The target is a TIGR00725 family protein.

Target sequence: MQIAIVGAGECSPEEYEAAETAGYLIAGNHETLVCGGLGGVMEAACRGAKEAGGTTVGILPGTGGENPYLDVVIRSNLGHARNALVVGSADAVIAIGGKFGTLSEIALALKMKKAVFGVGTWKIEGVFPCATPEEAVLMAVRASRLSR

Starting binder sequence: GLNGADREFFAGGDEPAMALYLLVFELYSEEFEEEHGHPMTPEDEAAARANLRRMMRIAMRFRRASQQ

Every structure and outcome here comes from computation, and none has been measured in an assay.

Would you expect leucine in place of Ser66, in the binder's third helix, to loosen its hold on the target?

Yes, the predicted hold loosens. Serine rests against the target's Met1, and their backbones share a hydrogen bond. With leucine, the binder cannot be placed reliably, so there are no new contacts to compare. The bulkier side chain may disturb a backbone pairing that this design depends on. The starting design remains the incumbent, the best so far.

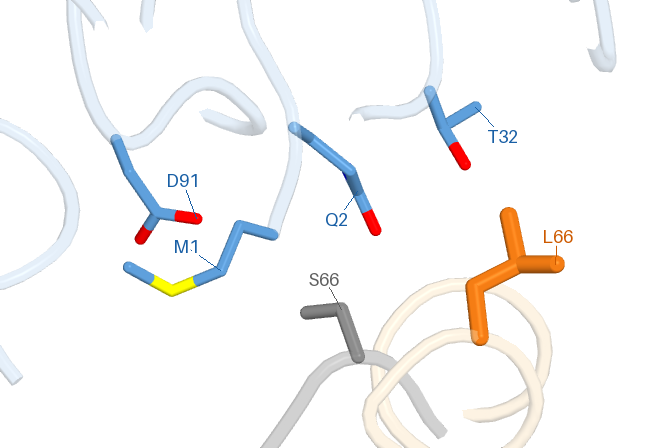
Leucine in place of Ser66 near target Met1, Gln2, Thr32 and Asp91, with the old side chain gray, the new one orange and target residues blue. Here and below, any dashes link polar atoms that lie close in one sampled model; a bond that most other predictions lack is treated as absent in the text.

True or false: with threonine in place of Arg63, also in the third helix, the binder is predicted to bind less tightly than the incumbent.

True, predicted binding is weaker, so arginine stays. Its backbone makes a hydrogen bond to the target's Gln2, whereas the threonine variant has no dependable modelled position. Threonine has the same backbone groups, so that bond alone does not explain the loss. Its branching close to the backbone may suit the helix poorly.

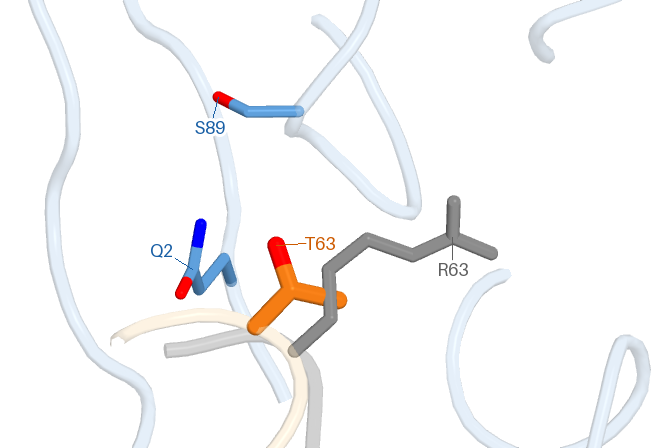
Threonine in place of Arg63, with target Gln2 and Ser89.

Is there any binding benefit from valine in place of Glu31, in the binder's second helix?

None. It is a predicted liability and is dropped. Glutamate lies against the target's His80 and hydrogen-bonds to both its backbone and its side chain. How the valine variant sits is uncertain, but a hydrocarbon side chain cannot make those bonds, which probably accounts for the decline.

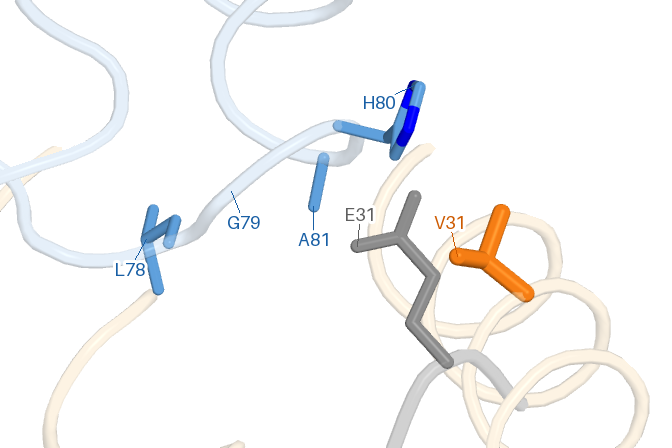
Valine in place of Glu31, with target Leu78, Gly79, His80 and Ala81.

Does leucine in place of Ala59, in the binder's third helix, strengthen binding?

Yes, predicted binding becomes far stronger. Alanine only grazes the target's Leu85 and Ser89, while leucine settles against both and reaches target Ile59 and Ile74. The longer side chain appears to fill a mostly hydrophobic space that alanine leaves open. Elsewhere, binder Glu31 gains a hydrogen bond to the backbone of target Ala81, though binder Leu23 and Val24 lose some packing. This variant becomes the incumbent.

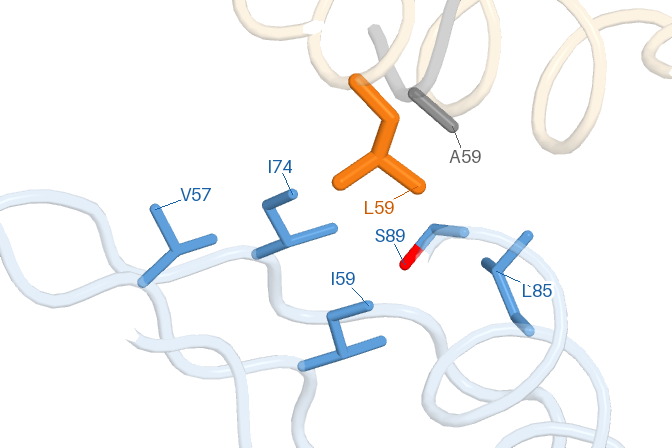
Leucine in place of Ala59, with target Ile59, Ile74, Leu85 and Ser89.

How does predicted affinity change with valine in place of Tyr28, in the binder's second helix?

Predicted affinity falls, and tyrosine is kept. Both side chains touch the target's Leu78, but the broad aromatic ring may cover it better. Nearby, binder Glu31 loses its contact with target Gly79 and its bond to the backbone of Ala81, which may add to the cost.

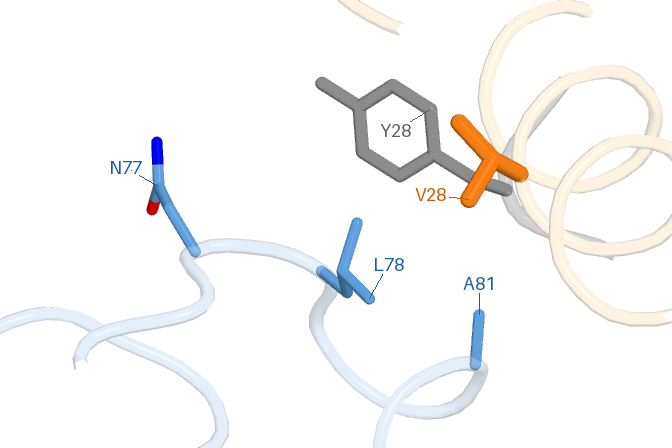
Valine in place of Tyr28, with target Asn77, Leu78 and Ala81.

Does methionine in place of Leu23, in the second helix, affect how the binder binds?

It doesn't appear to: predicted binding is about the same. Leucine meets the target's Met112, and methionine keeps that contact while extending to Lys111. Either hydrophobic side chain seems adequate, and the extra reach brings no clear gain. The incumbent keeps leucine.

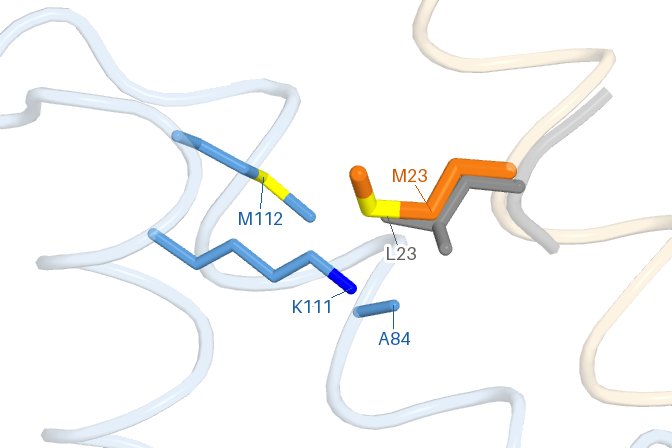
Methionine in place of Leu23, with target Ala84, Lys111 and Met112.

Would you expect leucine in place of Phe62, in the third helix, to loosen the binder's hold?

No, the predicted hold tightens greatly, and the replacement is carried forward. Both residues sit against Val57 and Val72 in the target's strands, so the clearest differences lie elsewhere. Binder Arg63 gains a salt bridge with target Asp91 and a hydrogen bond to the backbone of Ser89. Binder Leu52 now meets target Leu85, while binder Met55 leaves target Leu78. The smaller side chain plausibly lets the whole helix seat better.

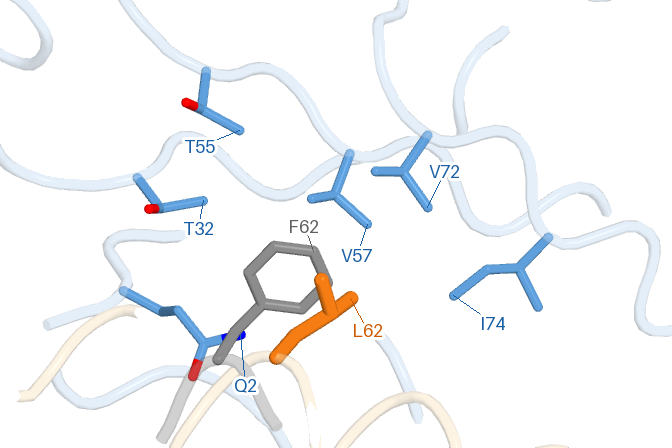
Leucine in place of Phe62, with target Val57, Val72 and Ile74.

True or false: phenylalanine in place of Leu52, in the binder's third helix, gives weaker predicted binding than the incumbent has.

True, predicted binding is far weaker, so leucine stays. Leucine contacts the target's Leu85, whereas the ring meets Leu78. Binder Val24 loses target Ala84, binder Leu59 loses target Ile59, and binder Glu31 loses its bond to target Ala81. These scattered losses suggest that the ring is too bulky and shifts the interface.

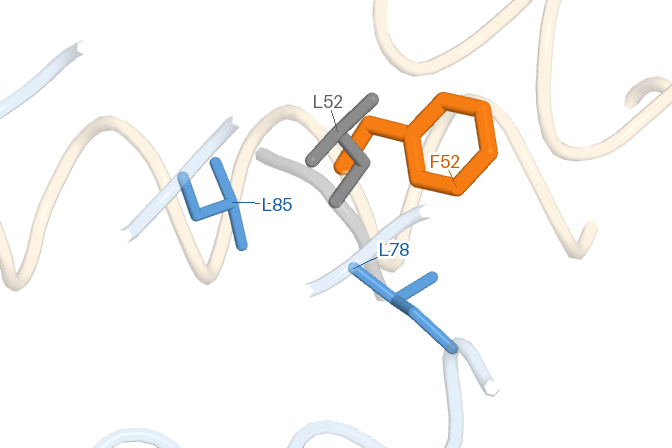
Phenylalanine in place of Leu52, with target Leu78 and Leu85.

Is there any binding benefit from aspartate in place of Tyr28, in the binder's second helix?

None, as it is predicted to weaken binding, and the incumbent stands. Aspartate touches the target's Leu78 just as tyrosine does, so the contacts alone do not explain this step. Together with the valine result, it suggests that a small side chain, charged or hydrophobic, is a poor substitute for the ring.

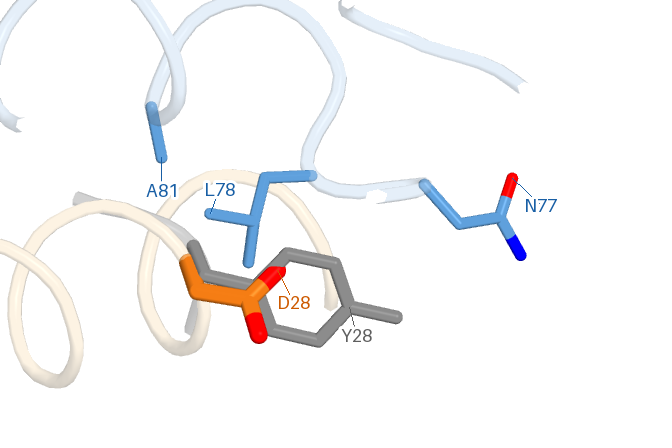
Aspartate in place of Tyr28, with target Asn77, Leu78 and Ala81.

Does leucine in place of Ser66 strengthen binding when it goes into the present incumbent's third helix?

No, predicted binding stays about the same, and serine is retained. Here serine only brushes the target's Met1 and Thr32. Leucine makes firmer contact with Thr32, while binder Glu31 and Met55 give up some contacts. The same replacement hurts the starting design, perhaps because that design leans on a backbone bond to Met1 that this incumbent does without.

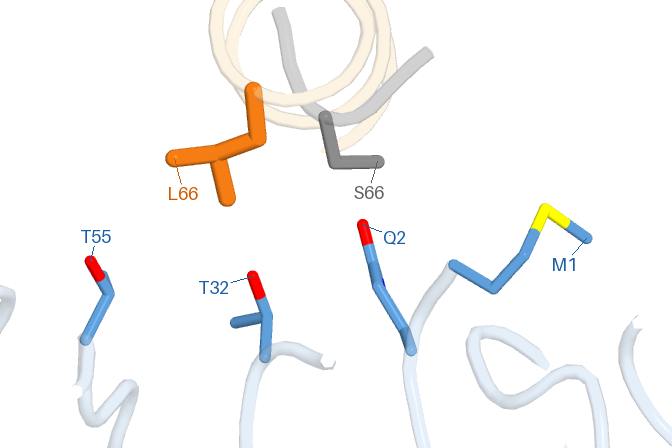
Leucine in place of Ser66, with target Met1, Gln2, Thr32 and Thr55.

What happens to predicted affinity with lysine in place of Leu59, in the binder's third helix?

Predicted affinity drops, so leucine remains. Leucine lies against the target's Ile59, Ile74, Leu85 and Ser89, and lysine keeps only Ser89. A charged tip probably fits badly among these hydrophobic residues, so length alone is not enough. Binder Leu52 also loses target Leu85, and binder Arg63 comes close to the like charge of target Arg148.

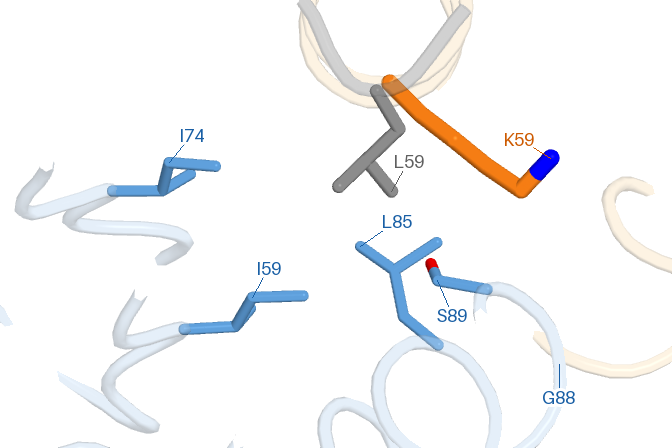
Lysine in place of Leu59, with target Ile59, Ile74, Leu85 and Ser89.

Does methionine in place of Leu27, in the binder's second helix, make a difference to binding?

The prediction shows no clear difference. Leucine touches the target's Ala81, and the longer methionine adds Ala84 and Leu108. The cost of holding a flexible chain still may offset the added packing. The incumbent is unchanged.

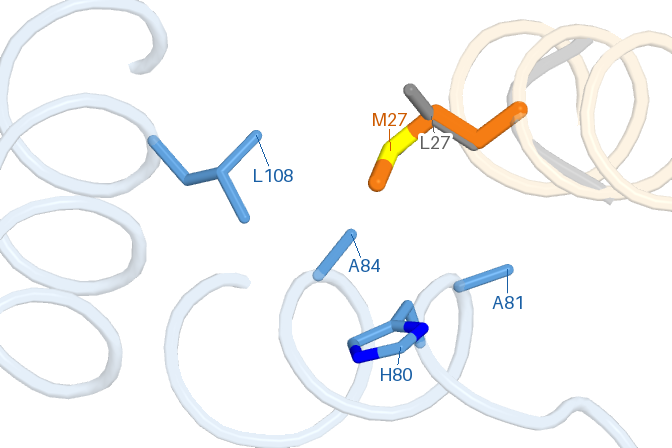
Methionine in place of Leu27, with target His80, Ala81, Ala84 and Leu108.

Would you expect asparagine in place of His36, in the second helix, to loosen the binder's hold?

No, the predicted hold is essentially unchanged. Neither residue makes a lasting contact with the target, which is probably why this step matters so little. Histidine stays.

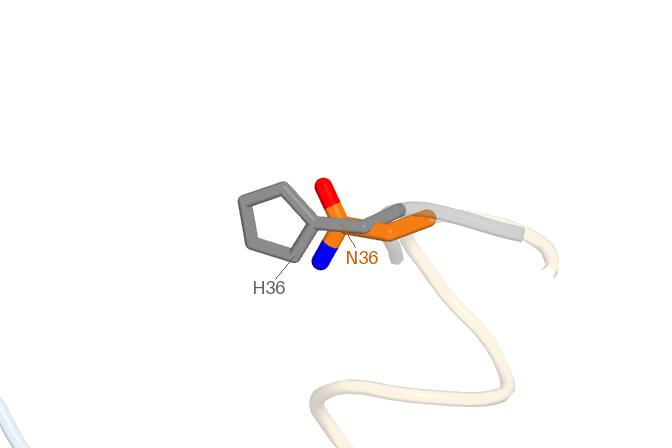
Asparagine in place of His36, with no target residue near enough to be drawn.

True or false: threonine in place of Val24, in the binder's second helix, is predicted to bind less tightly than the incumbent.

False: it is predicted to bind more tightly and becomes the incumbent. Valine contacts Ala81, Ala84 and Leu85 on a target helix. Threonine, similar in shape but carrying a hydroxyl, keeps Ala81 and Leu85, while binder Leu20 picks up Ala84. Binder Leu59 loses target Ile74. No hydrogen bond from the hydroxyl to the target appears, and the contacts leave the gain unexplained.

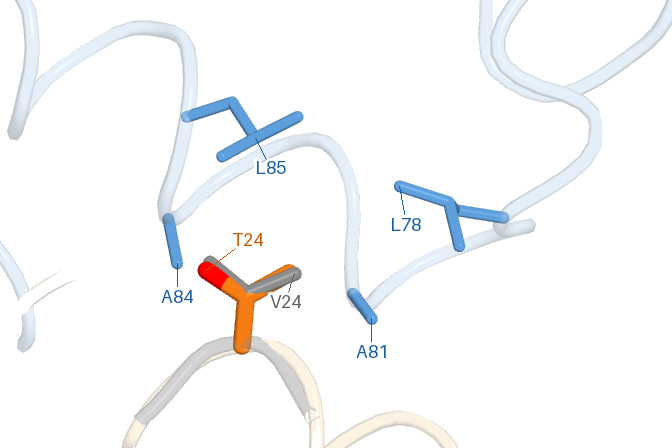
Threonine in place of Val24, with target Leu78, Ala81, Ala84 and Leu85.

Is there any binding benefit from glutamine in place of Glu31, in the binder's second helix?

Neither benefit nor harm is predicted, and glutamate is kept. Glutamate hydrogen-bonds to the backbone of the target's His80 and Ala81. Glutamine does the same and also bonds to the backbone of Leu78. Since valine fares worse here, hydrogen bonding seems to matter more than negative charge.

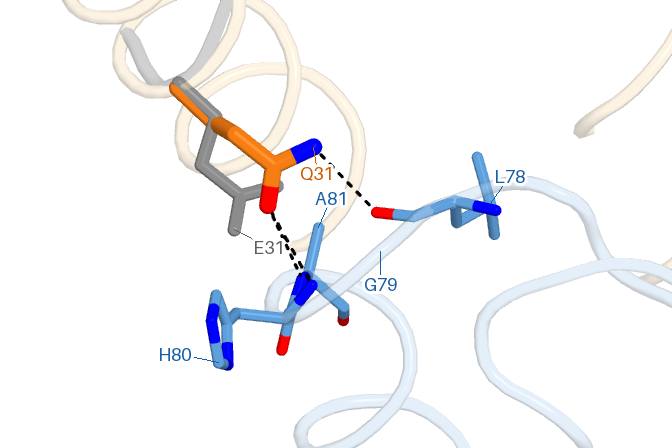
Glutamine in place of Glu31, with target Leu78, Gly79, His80 and Ala81.

Does phenylalanine in place of Leu52, in the third helix, strengthen binding now that the binder carries Thr24?

No, predicted binding again gets far weaker, and leucine stays. This time the ring keeps leucine's contact with the target's Leu85 and adds Leu78, so losing that contact cannot explain both results. Binder Met55 trades target Leu85 for Leu78, and binder Leu59 trades target Ser89 for Ile74. Crowding that displaces the neighbors is the likelier common cause.

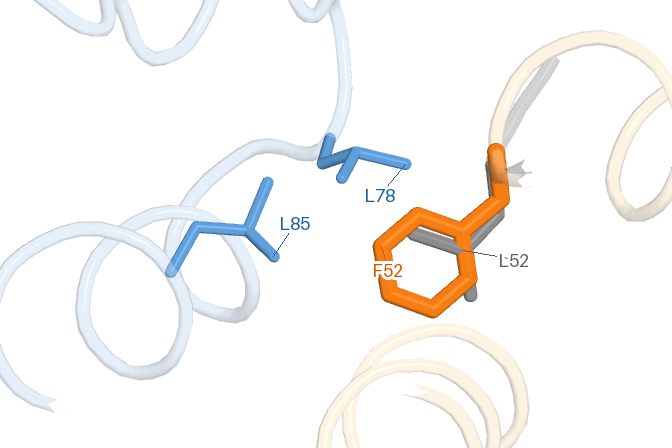
Phenylalanine in place of Leu52, with target Leu78 and Leu85.

Which design ranks highest overall?

It is the one with threonine in place of Val24, leucine in place of Ala59 and leucine in place of Phe62. Its predicted binding is far better than the starting design's, and its interface is modelled with confidence.

Final binder sequence: GLNGADREFFAGGDEPAMALYLLTFELYSEEFEEEHGHPMTPEDEAAARANLRRMMRILMRLRRASQQ

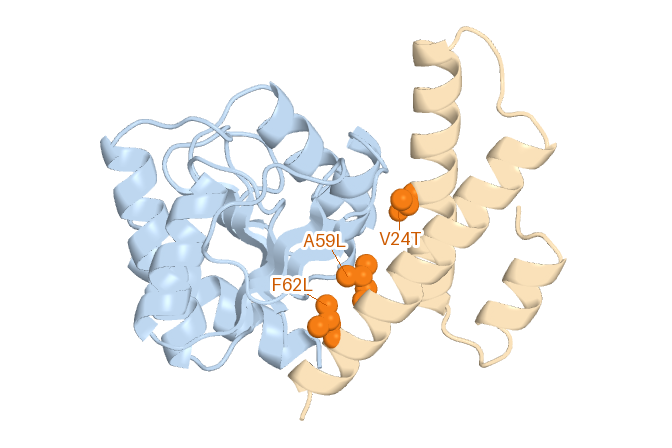
The whole final complex, with the target pale blue, the binder pale orange and the side chains that differ from the start as orange spheres.

What does this target want from a binder?

The predictions favor hydrophobic side chains of well-matched size along the binder's third helix. Leucine is preferred at 59 against target Leu85 and Ser89, at 62 against target Val57 and Val72, and at 52 against target Leu85. Beside them, arginine at 63 pairs with target Asp91, and serine at 66 bonds to the backbone of target Met1.

On the second helix, they favor threonine at 24 against target Ala81 and Leu85, tyrosine at 28 against target Leu78, and glutamate or glutamine at 31 to bond with the target backbone at His80 and Ala81. Leucine and methionine serve about equally at 23 and 27.

They weigh most heavily against phenylalanine at 52 or 62 and alanine at 59. They also disfavor lysine at 59, valine or aspartate at 28, valine at 31 and threonine at 63, while leucine at 66 is neutral at best.